# A nanobody against a Bacillus DUF370 domain-containing protein

The target is a DUF370 domain-containing protein from an unclassified Bacillus: MYVHVGEDVLVQSNDIIAILDKGSVHDSPIMLEFFQIRNHEIINLSKGEYKSIIITKHQVYLSPLASNTLNKRTKYGSQQISFK

The starting nanobody, numbered sequentially along its chain, is: QVQLVESGGGSVQAGGSLRLSCAASGSSLSYKVVGWFRQAPGKEREGVAALNAARGTTYYADSVKGRFTVSLDNAKNTVYLQMNSLKPEDTALYYCAAGLPPRNLRHFPAGMGYWGQGTQVTVSA

All structures and binding outcomes described here come from computation, and none has been measured.

## L100F

The complex between the target and the L100F candidate is predicted to be less tight than that of the starting design. Binder Leu100, in CDR3, rests against target His26, Phe35 and Ile53. With phenylalanine there, no reliable pose emerges. A rigid ring may suit this largely hydrophobic patch less well than a branched aliphatic chain. The starting design remains the parent sequence.

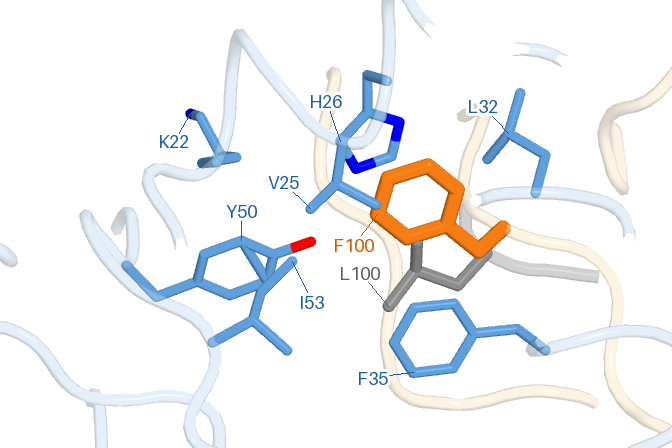
L100F laid onto the earlier pose near target His26, Phe35 and Ile53, with the old side chain gray, the new one orange and target residues blue. These views use one predicted model apiece and draw its polar contacts as dashes; a bond that most other predictions lack is treated as absent in the text.

## G26Q + K32H

In the model, the G26Q + K32H candidate seems to bind far more strongly than the parent sequence. Both changes lie in CDR1. Binder Gln26, like the glycine before it, only grazes target Asp27. Binder Lys32 hydrogen-bonds to the backbone of target His26, whereas histidine bonds to that residue and also lies against target Leu32. The added packing may help, though neither change is tested alone. Both are carried forward.

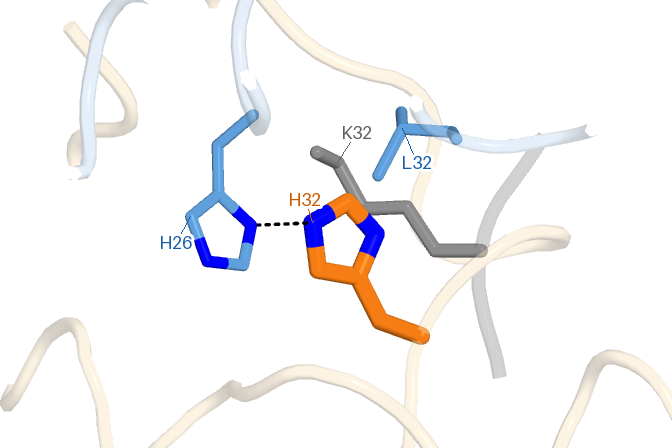
K32H beside target His26 and Leu32.

## Y31M + H32V

Given Y31M + H32V, predicted binding rises. Binder Tyr31 contacts target Leu32, Glu33 and Gln36 and hydrogen-bonds to Glu33. Methionine instead lies along Pro29, Leu32 and Glu33, with a backbone hydrogen bond to Gln36. Binder Val32 gives up the bond to target His26 but still touches target Leu32.

Elsewhere, binder Leu100 gains target Val25 and Leu62, and target Asn39 meets binder Pro101 in place of Arg103. Closer nonpolar packing plausibly outweighs the lost side-chain bonds. The pair joins the parent sequence.

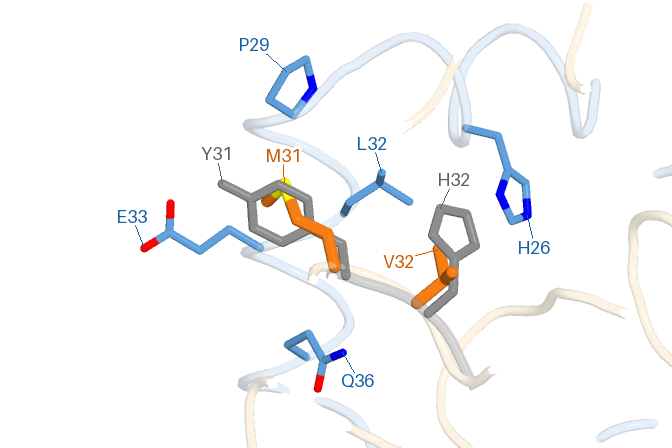
Y31M + H32V near target His26, Pro29, Leu32, Glu33 and Gln36.

## P102A

The modelled interaction of the P102A candidate gains strength over the parent sequence. In CDR3, Pro102 makes a backbone hydrogen bond to target Asn39, while alanine sits against Ile42 in a target strand. Binder Pro101 loses target Phe35, but binder Arg103 gains a main-chain hydrogen bond with Ile42. Removing the proline ring may free the loop to pair with the strand. Ala102 is retained.

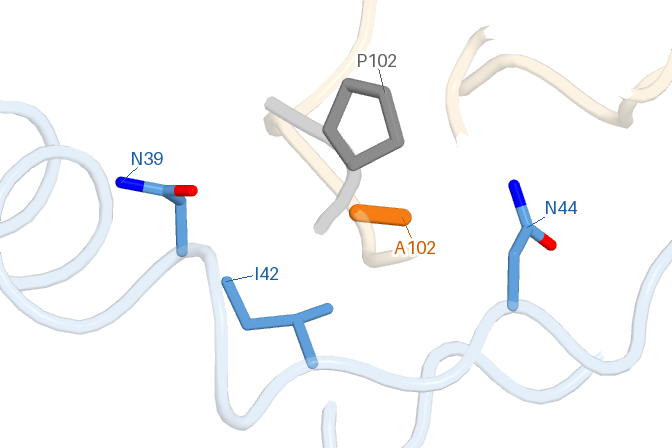
P102A beside target Asn39, Ile42 and Asn44.

## L100M + G111L

With L100M + G111L, the complex is expected to be far less tight than with the parent sequence. Binder Leu100 now nestles among target Val25, His26, Phe35, Ile53 and Leu62, and its backbone bonds to Tyr50. Binder Gly111, also in CDR3, uses its backbone to bond to target Asn44 and Ser46. The candidate has no dependable pose, and either change could be responsible. Neither is kept.

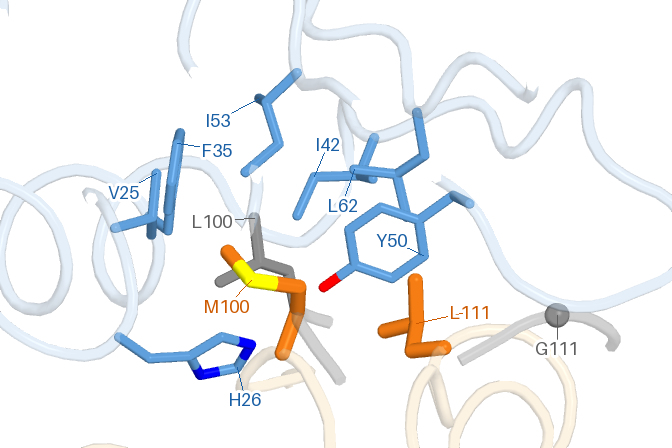
L100M + G111L with target Val25, His26, Phe35, Tyr50, Ile53 and Leu62.

## G99W + G113I

The G99W + G113I candidate appears, by prediction, to bind far more weakly than the parent sequence. In CDR3, Gly99 brushes target His26 and Tyr50, and the backbone of Gly113 bonds to target Lys22. No convincing pose is found with the larger residues. They may crowd a close approach of the loop, but their effects cannot be separated. Both glycines stay.

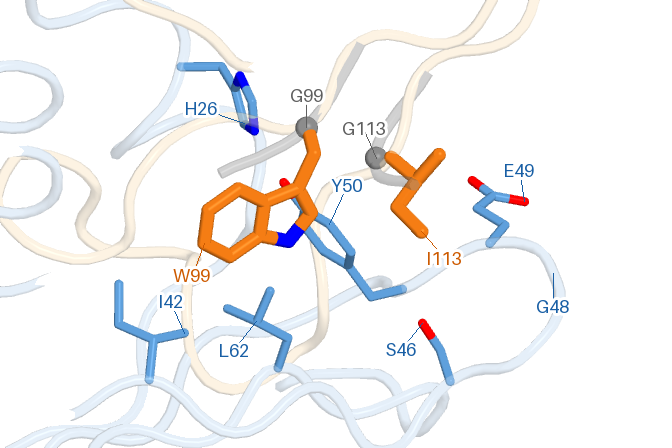
G99W + G113I laid onto the earlier pose near target His26, Ser46, Gly48 and Tyr50.

## G111E

Computed binding drops sharply with G111E. Binder Gly111 bonds through its main chain to target Asn44 and Ser46, and glutamate leaves the complex without a trustworthy pose. Since the earlier candidate carrying leucine here fares similarly, a lack of room or a need for glycine's flexibility is a likelier cause than charge alone. The change is discarded.

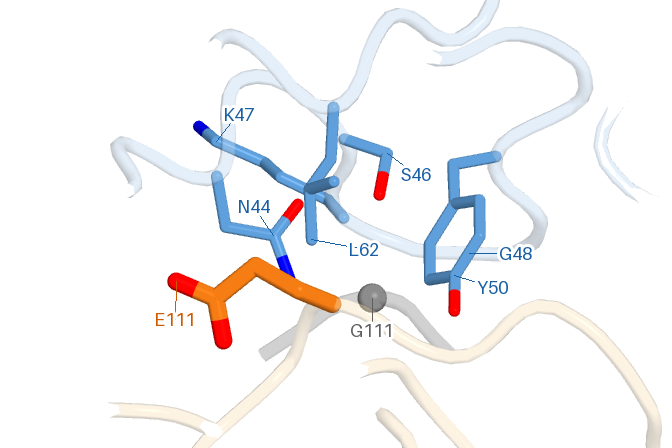
G111E laid onto the earlier pose near target Asn44, Ser46, Lys47 and Gly48.

## G99L

The predicted interaction of the G99L candidate loses much of the parent sequence's strength. Binder Gly99 makes only glancing contact with target His26 and Tyr50, yet leucine alone is enough to leave the pose unresolved. Together with the tryptophan candidate, this suggests that the space beside the glycine cannot take a bulky group. Gly99 remains.

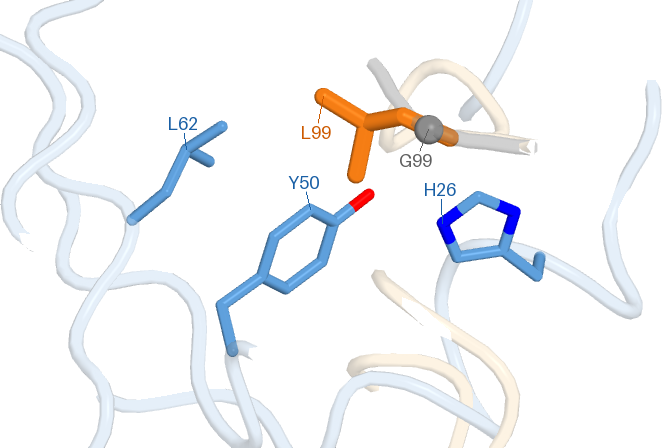
G99L laid onto the earlier pose near target His26, Tyr50 and Leu62.

## R103D + Y114Q

The complex formed with R103D + Y114Q is modelled as far less tight than that of the parent sequence. In CDR3, Arg103 pairs its backbone with target Ile42 and leans on Ile43, while Tyr114 lies against target Lys22 and His26. The candidate yields no reliable pose. One change shortens a side chain and reverses its charge, and the other removes a ring, so either might disrupt packing. Neither is adopted.

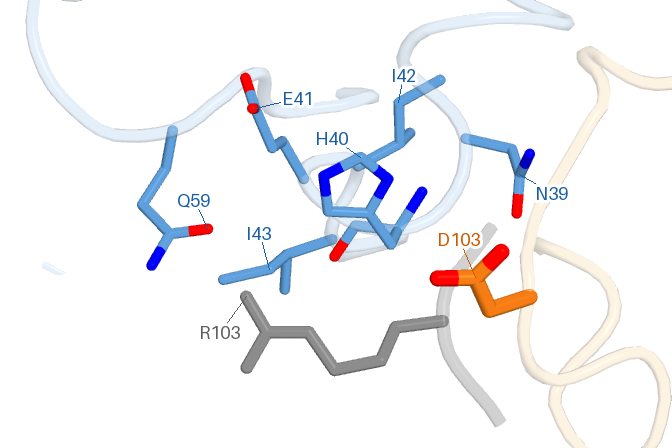
R103D laid onto the earlier pose near target His40, Glu41, Ile42, Ile43 and Gln59.

## A110I

In the calculation, the A110I candidate seems to bind more strongly than the parent sequence. Binder Ala110, in CDR3, only skims target Asn44, Ser46 and Lys47, whereas isoleucine settles against Asn44. The longer chain probably fills space that alanine leaves open. The gain comes even though binder Ser27 loses its bond to the backbone of target His26 and binder Met31 leaves target Glu33. Ile110 enters the parent sequence.

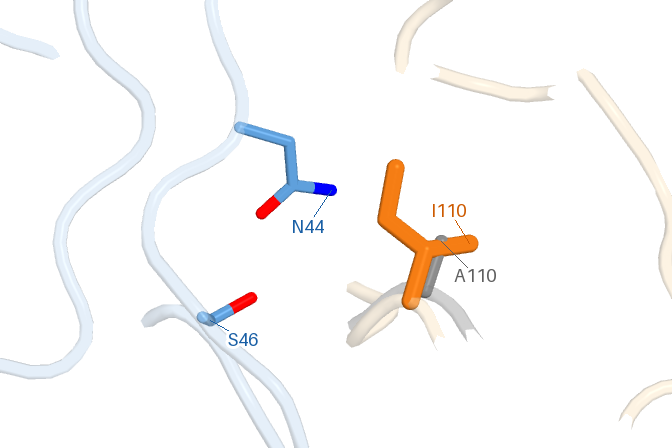
A110I beside target Asn44 and Ser46.

## N104I

With N104I, expected binding falls steeply. Binder Asn104, in CDR3, rests against target Asn44 and hydrogen-bonds to its backbone. Isoleucine holds no lasting contact, and the pose shifts. Binder Arg103 loses target His40, and framework Trp115 loses its packing and bond with target Gly48. The asparagine may help hold the loop in register, which a nonpolar side chain could not do in the same way. Asn104 stays.

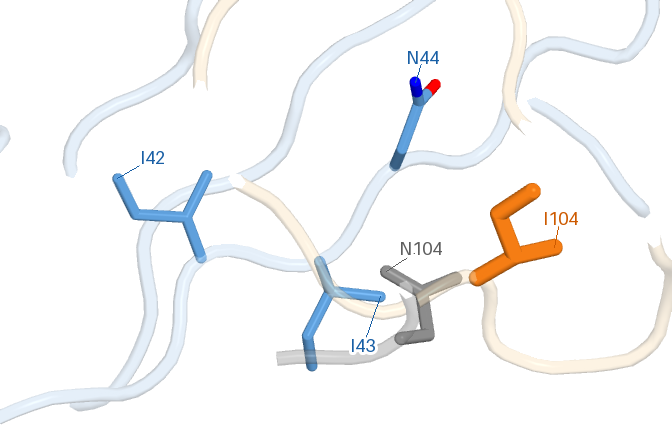
N104I with target Ile42, Ile43 and Asn44.

## P101S + Y114F

The computed interaction of the P101S + Y114F candidate is far weaker than that of the parent sequence. In CDR3, Pro101 touches target Gln36 and Asn39, and Tyr114 touches target Lys22 and His26. Neither replacement keeps a stable contact, and the nanobody shifts. Binder Met31 and Asn52 lose their bonds to target Gln36, and Leu100 leaves target Val25. The cause could be the loss of proline's rigidity, tyrosine's hydroxyl or both. The pair is set aside.

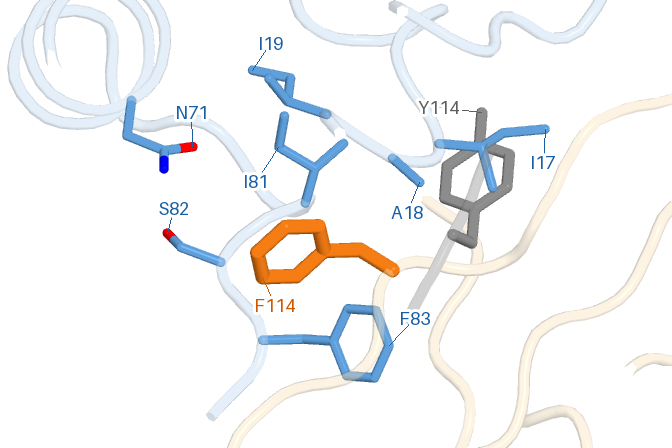
Y114F, with the old binder laid onto the new pose, near target Ile17, Ile19, Ile81 and Phe83.

## A102M

The complex with the A102M candidate is predicted to be far less tight than with the parent sequence. Methionine contacts target Ile42 just as alanine does. Binder Pro101 gains target Leu32 and Trp115 gains target Glu49, but binder Met31 and Ala54 lose contacts with target Gln36, and Leu100 loses target Val25. The larger side chain seems to be accommodated at its neighbors' expense. Ala102 remains.

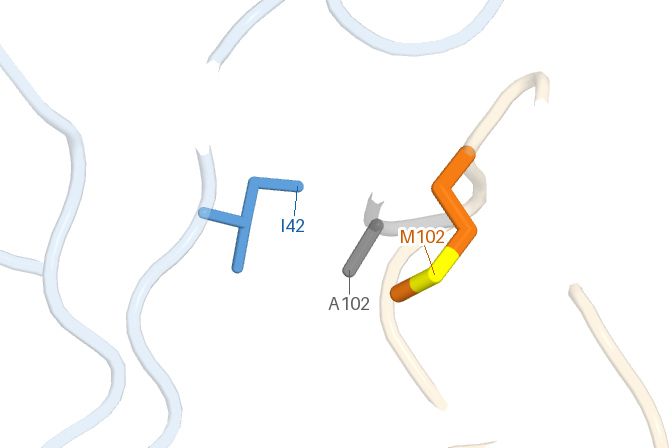
A102M beside target Ile42, with the old binder laid onto the new pose.

## N52I

As modelled, the N52I candidate binds far more weakly than the parent sequence. Binder Asn52, in CDR2, hydrogen-bonds to Gln36 on a target helix. Isoleucine cannot pair with that amide and finds no persistent contact, and binder Pro101 also loses Gln36. The polar link probably steadies this part of the interface. The change is not kept.

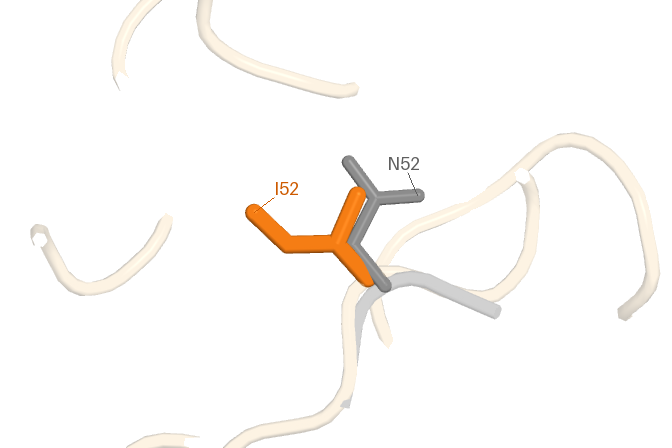
N52I, with the old binder laid onto the new pose and no target residue near enough to draw.

## N52S + A102M

Given N52S + A102M, predicted binding drops far below that of the parent sequence. Binder Ser52 is polar but perhaps too short to keep the bond to target Gln36. Binder Met102 only brushes target Ile42, Asn44 and Leu62, and Arg103 loses both its backbone pairing with Ile42 and its contact with Ile43. Binder Met31 regains target Glu33, while Leu100 loses target Val25. Because A102M is unfavorable alone, serine's share is unclear. Neither is carried forward.

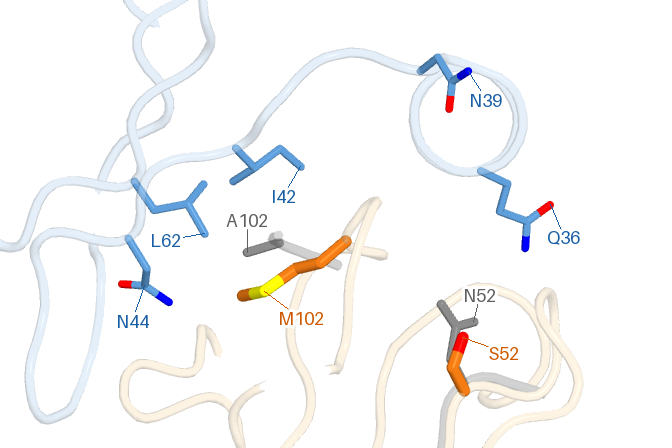
N52S + A102M near target Gln36, Asn39, Ile42, Asn44 and Leu62.

## A102V

The interaction made by the A102V candidate is expected to lose much strength against the parent sequence. Where alanine sits against target Ile42, valine only grazes it, along with Asn39, Asn44 and Leu62. Binder Ser27 regains its bond to target His26, but Arg103 and Asn104 lose their hydrogen bonds to target Ile42 and Asn44. As with methionine, extra bulk appears to unsettle nearby contacts. Alanine stays.

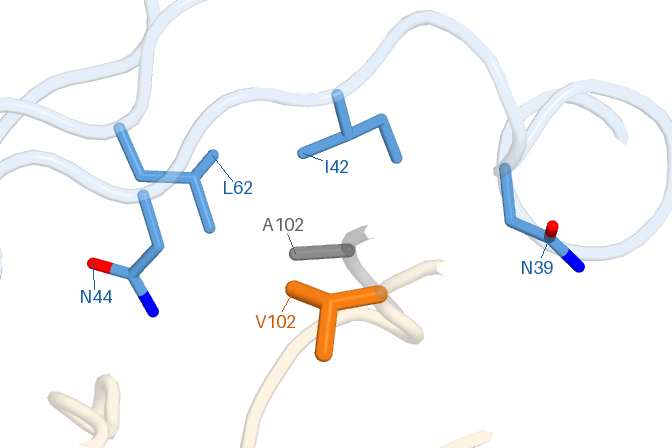
A102V among target Asn39, Ile42, Asn44 and Leu62.

## S27A + G113S

The modelled complex with S27A + G113S is far less tight than that of the parent sequence. In CDR1, Ser27 lightly touches target His26 and Leu32, and alanine keeps no regular contact. Binder Ser113 retains glycine's backbone bond to target Lys22, adds another to it, and both touches and bonds to Tyr50.

However, binder Leu100 trades target Ile53 for Tyr50, Arg103 leaves target Ile43, and Asn104 loses its bond to target Asn44. The new bonds may come with a poorer overall fit, though neither change is isolated. Both are dropped.

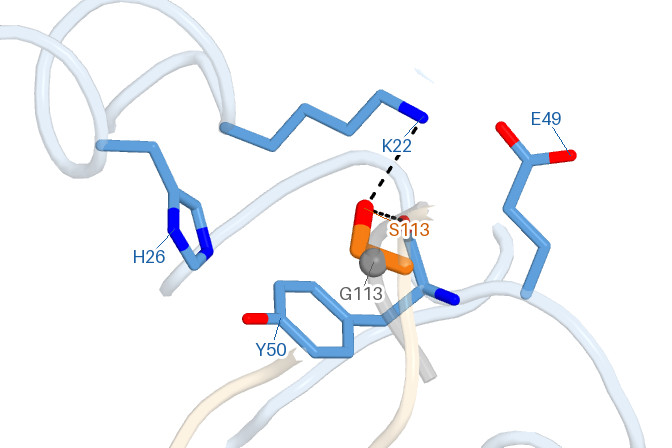
G113S beside target Lys22, His26, Glu49 and Tyr50.

## L100F in the current parent sequence

In this background, the L100F candidate is predicted to bind far more weakly than the parent sequence. Binder Phe100 keeps all of leucine's target partners and adds packing against Leu32 and Tyr50. The contacts therefore do not explain the loss, although it agrees with the earlier result for this change. Leu100 is retained.

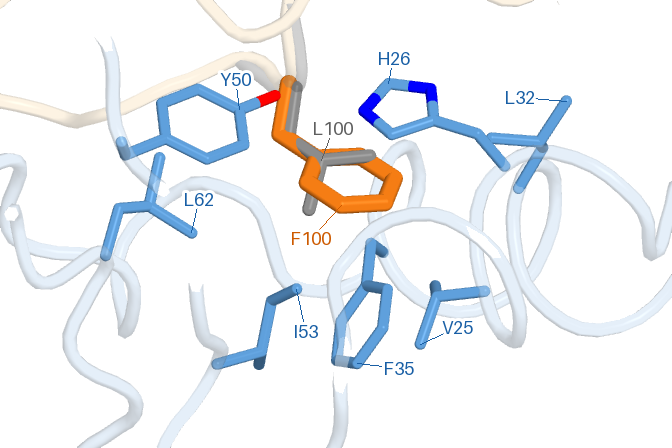
L100F among target Val25, His26, Leu32, Phe35, Tyr50, Ile53 and Leu62.

## Y114I

With Y114I, computed binding drops steeply. Binder Tyr114 lies against target Lys22 and His26, and with isoleucine no credible pose is found. A short, branched chain probably cannot replace the broad face that tyrosine offers to lysine and histidine. The paired candidates with glutamine or phenylalanine here also fare poorly, so a ring alone is not shown to suffice. Tyr114 stays.

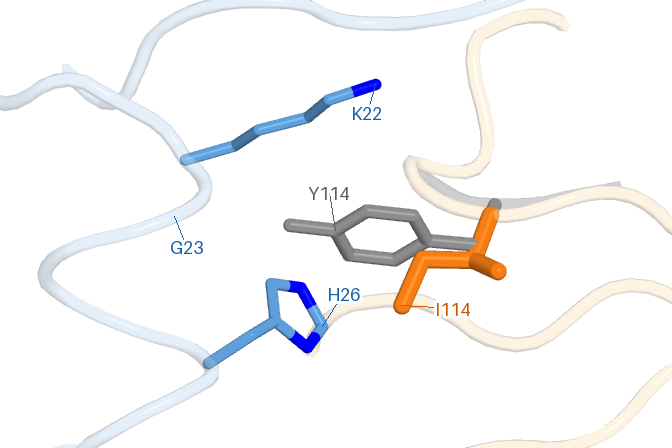
Y114I laid onto the earlier pose near target Lys22, Gly23 and His26.

## The resulting design

The best design overall is the A110I candidate, which differs from the start by G26Q + Y31M + K32V + P102A + A110I. It is predicted to bind far more strongly than the starting nanobody, and its interface is modelled with confidence.

Its sequence is: QVQLVESGGGSVQAGGSLRLSCAASQSSLSMVVVGWFRQAPGKEREGVAALNAARGTTYYADSVKGRFTVSLDNAKNTVYLQMNSLKPEDTALYYCAAGLPARNLRHFPIGMGYWGQGTQVTVSA

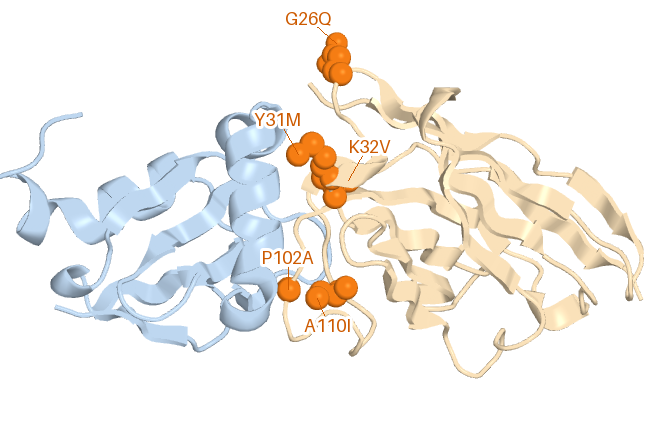
The whole final complex, with the target pale blue, the binder pale orange and side chains that differ from the start as orange spheres.

## What the target asks of a binder

The predictions favor an interface carried mainly by CDR3. Binder Leu100 supplies a branched aliphatic chain to the patch formed by target Val25, His26, Phe35, Ile53 and Leu62, and Tyr114 covers target Lys22 and His26. Along the target strand, a small Ala102 accompanies the hydrogen bonds from binder Arg103 and Asn104 to Ile42 and Asn44, while Ile110 adds packing at Asn44. Binder residues 111 to 113 bond through their backbone to target Asn44, Ser46, Gly48, Tyr50 and Lys22, and framework Trp115 also holds Gly48.

On the target's helical surface, the models prefer the nonpolar binder pair Met31 and Val32 against target Pro29 and Leu32, with the amide of binder Asn52 reaching target Gln36.

The predictions argue against side chains in place of binder Gly99 and Gly111, phenylalanine at 100, anything bulkier than alanine at 102, and isoleucine at 52, 104 or 114. Pro101, Arg103 and Gly113 are also sensible to keep, though they are changed only in pairs. Extra local contacts are a poor guide on their own, and the favored designs preserve both the leucine's seat and the hydrogen bonds along the strand.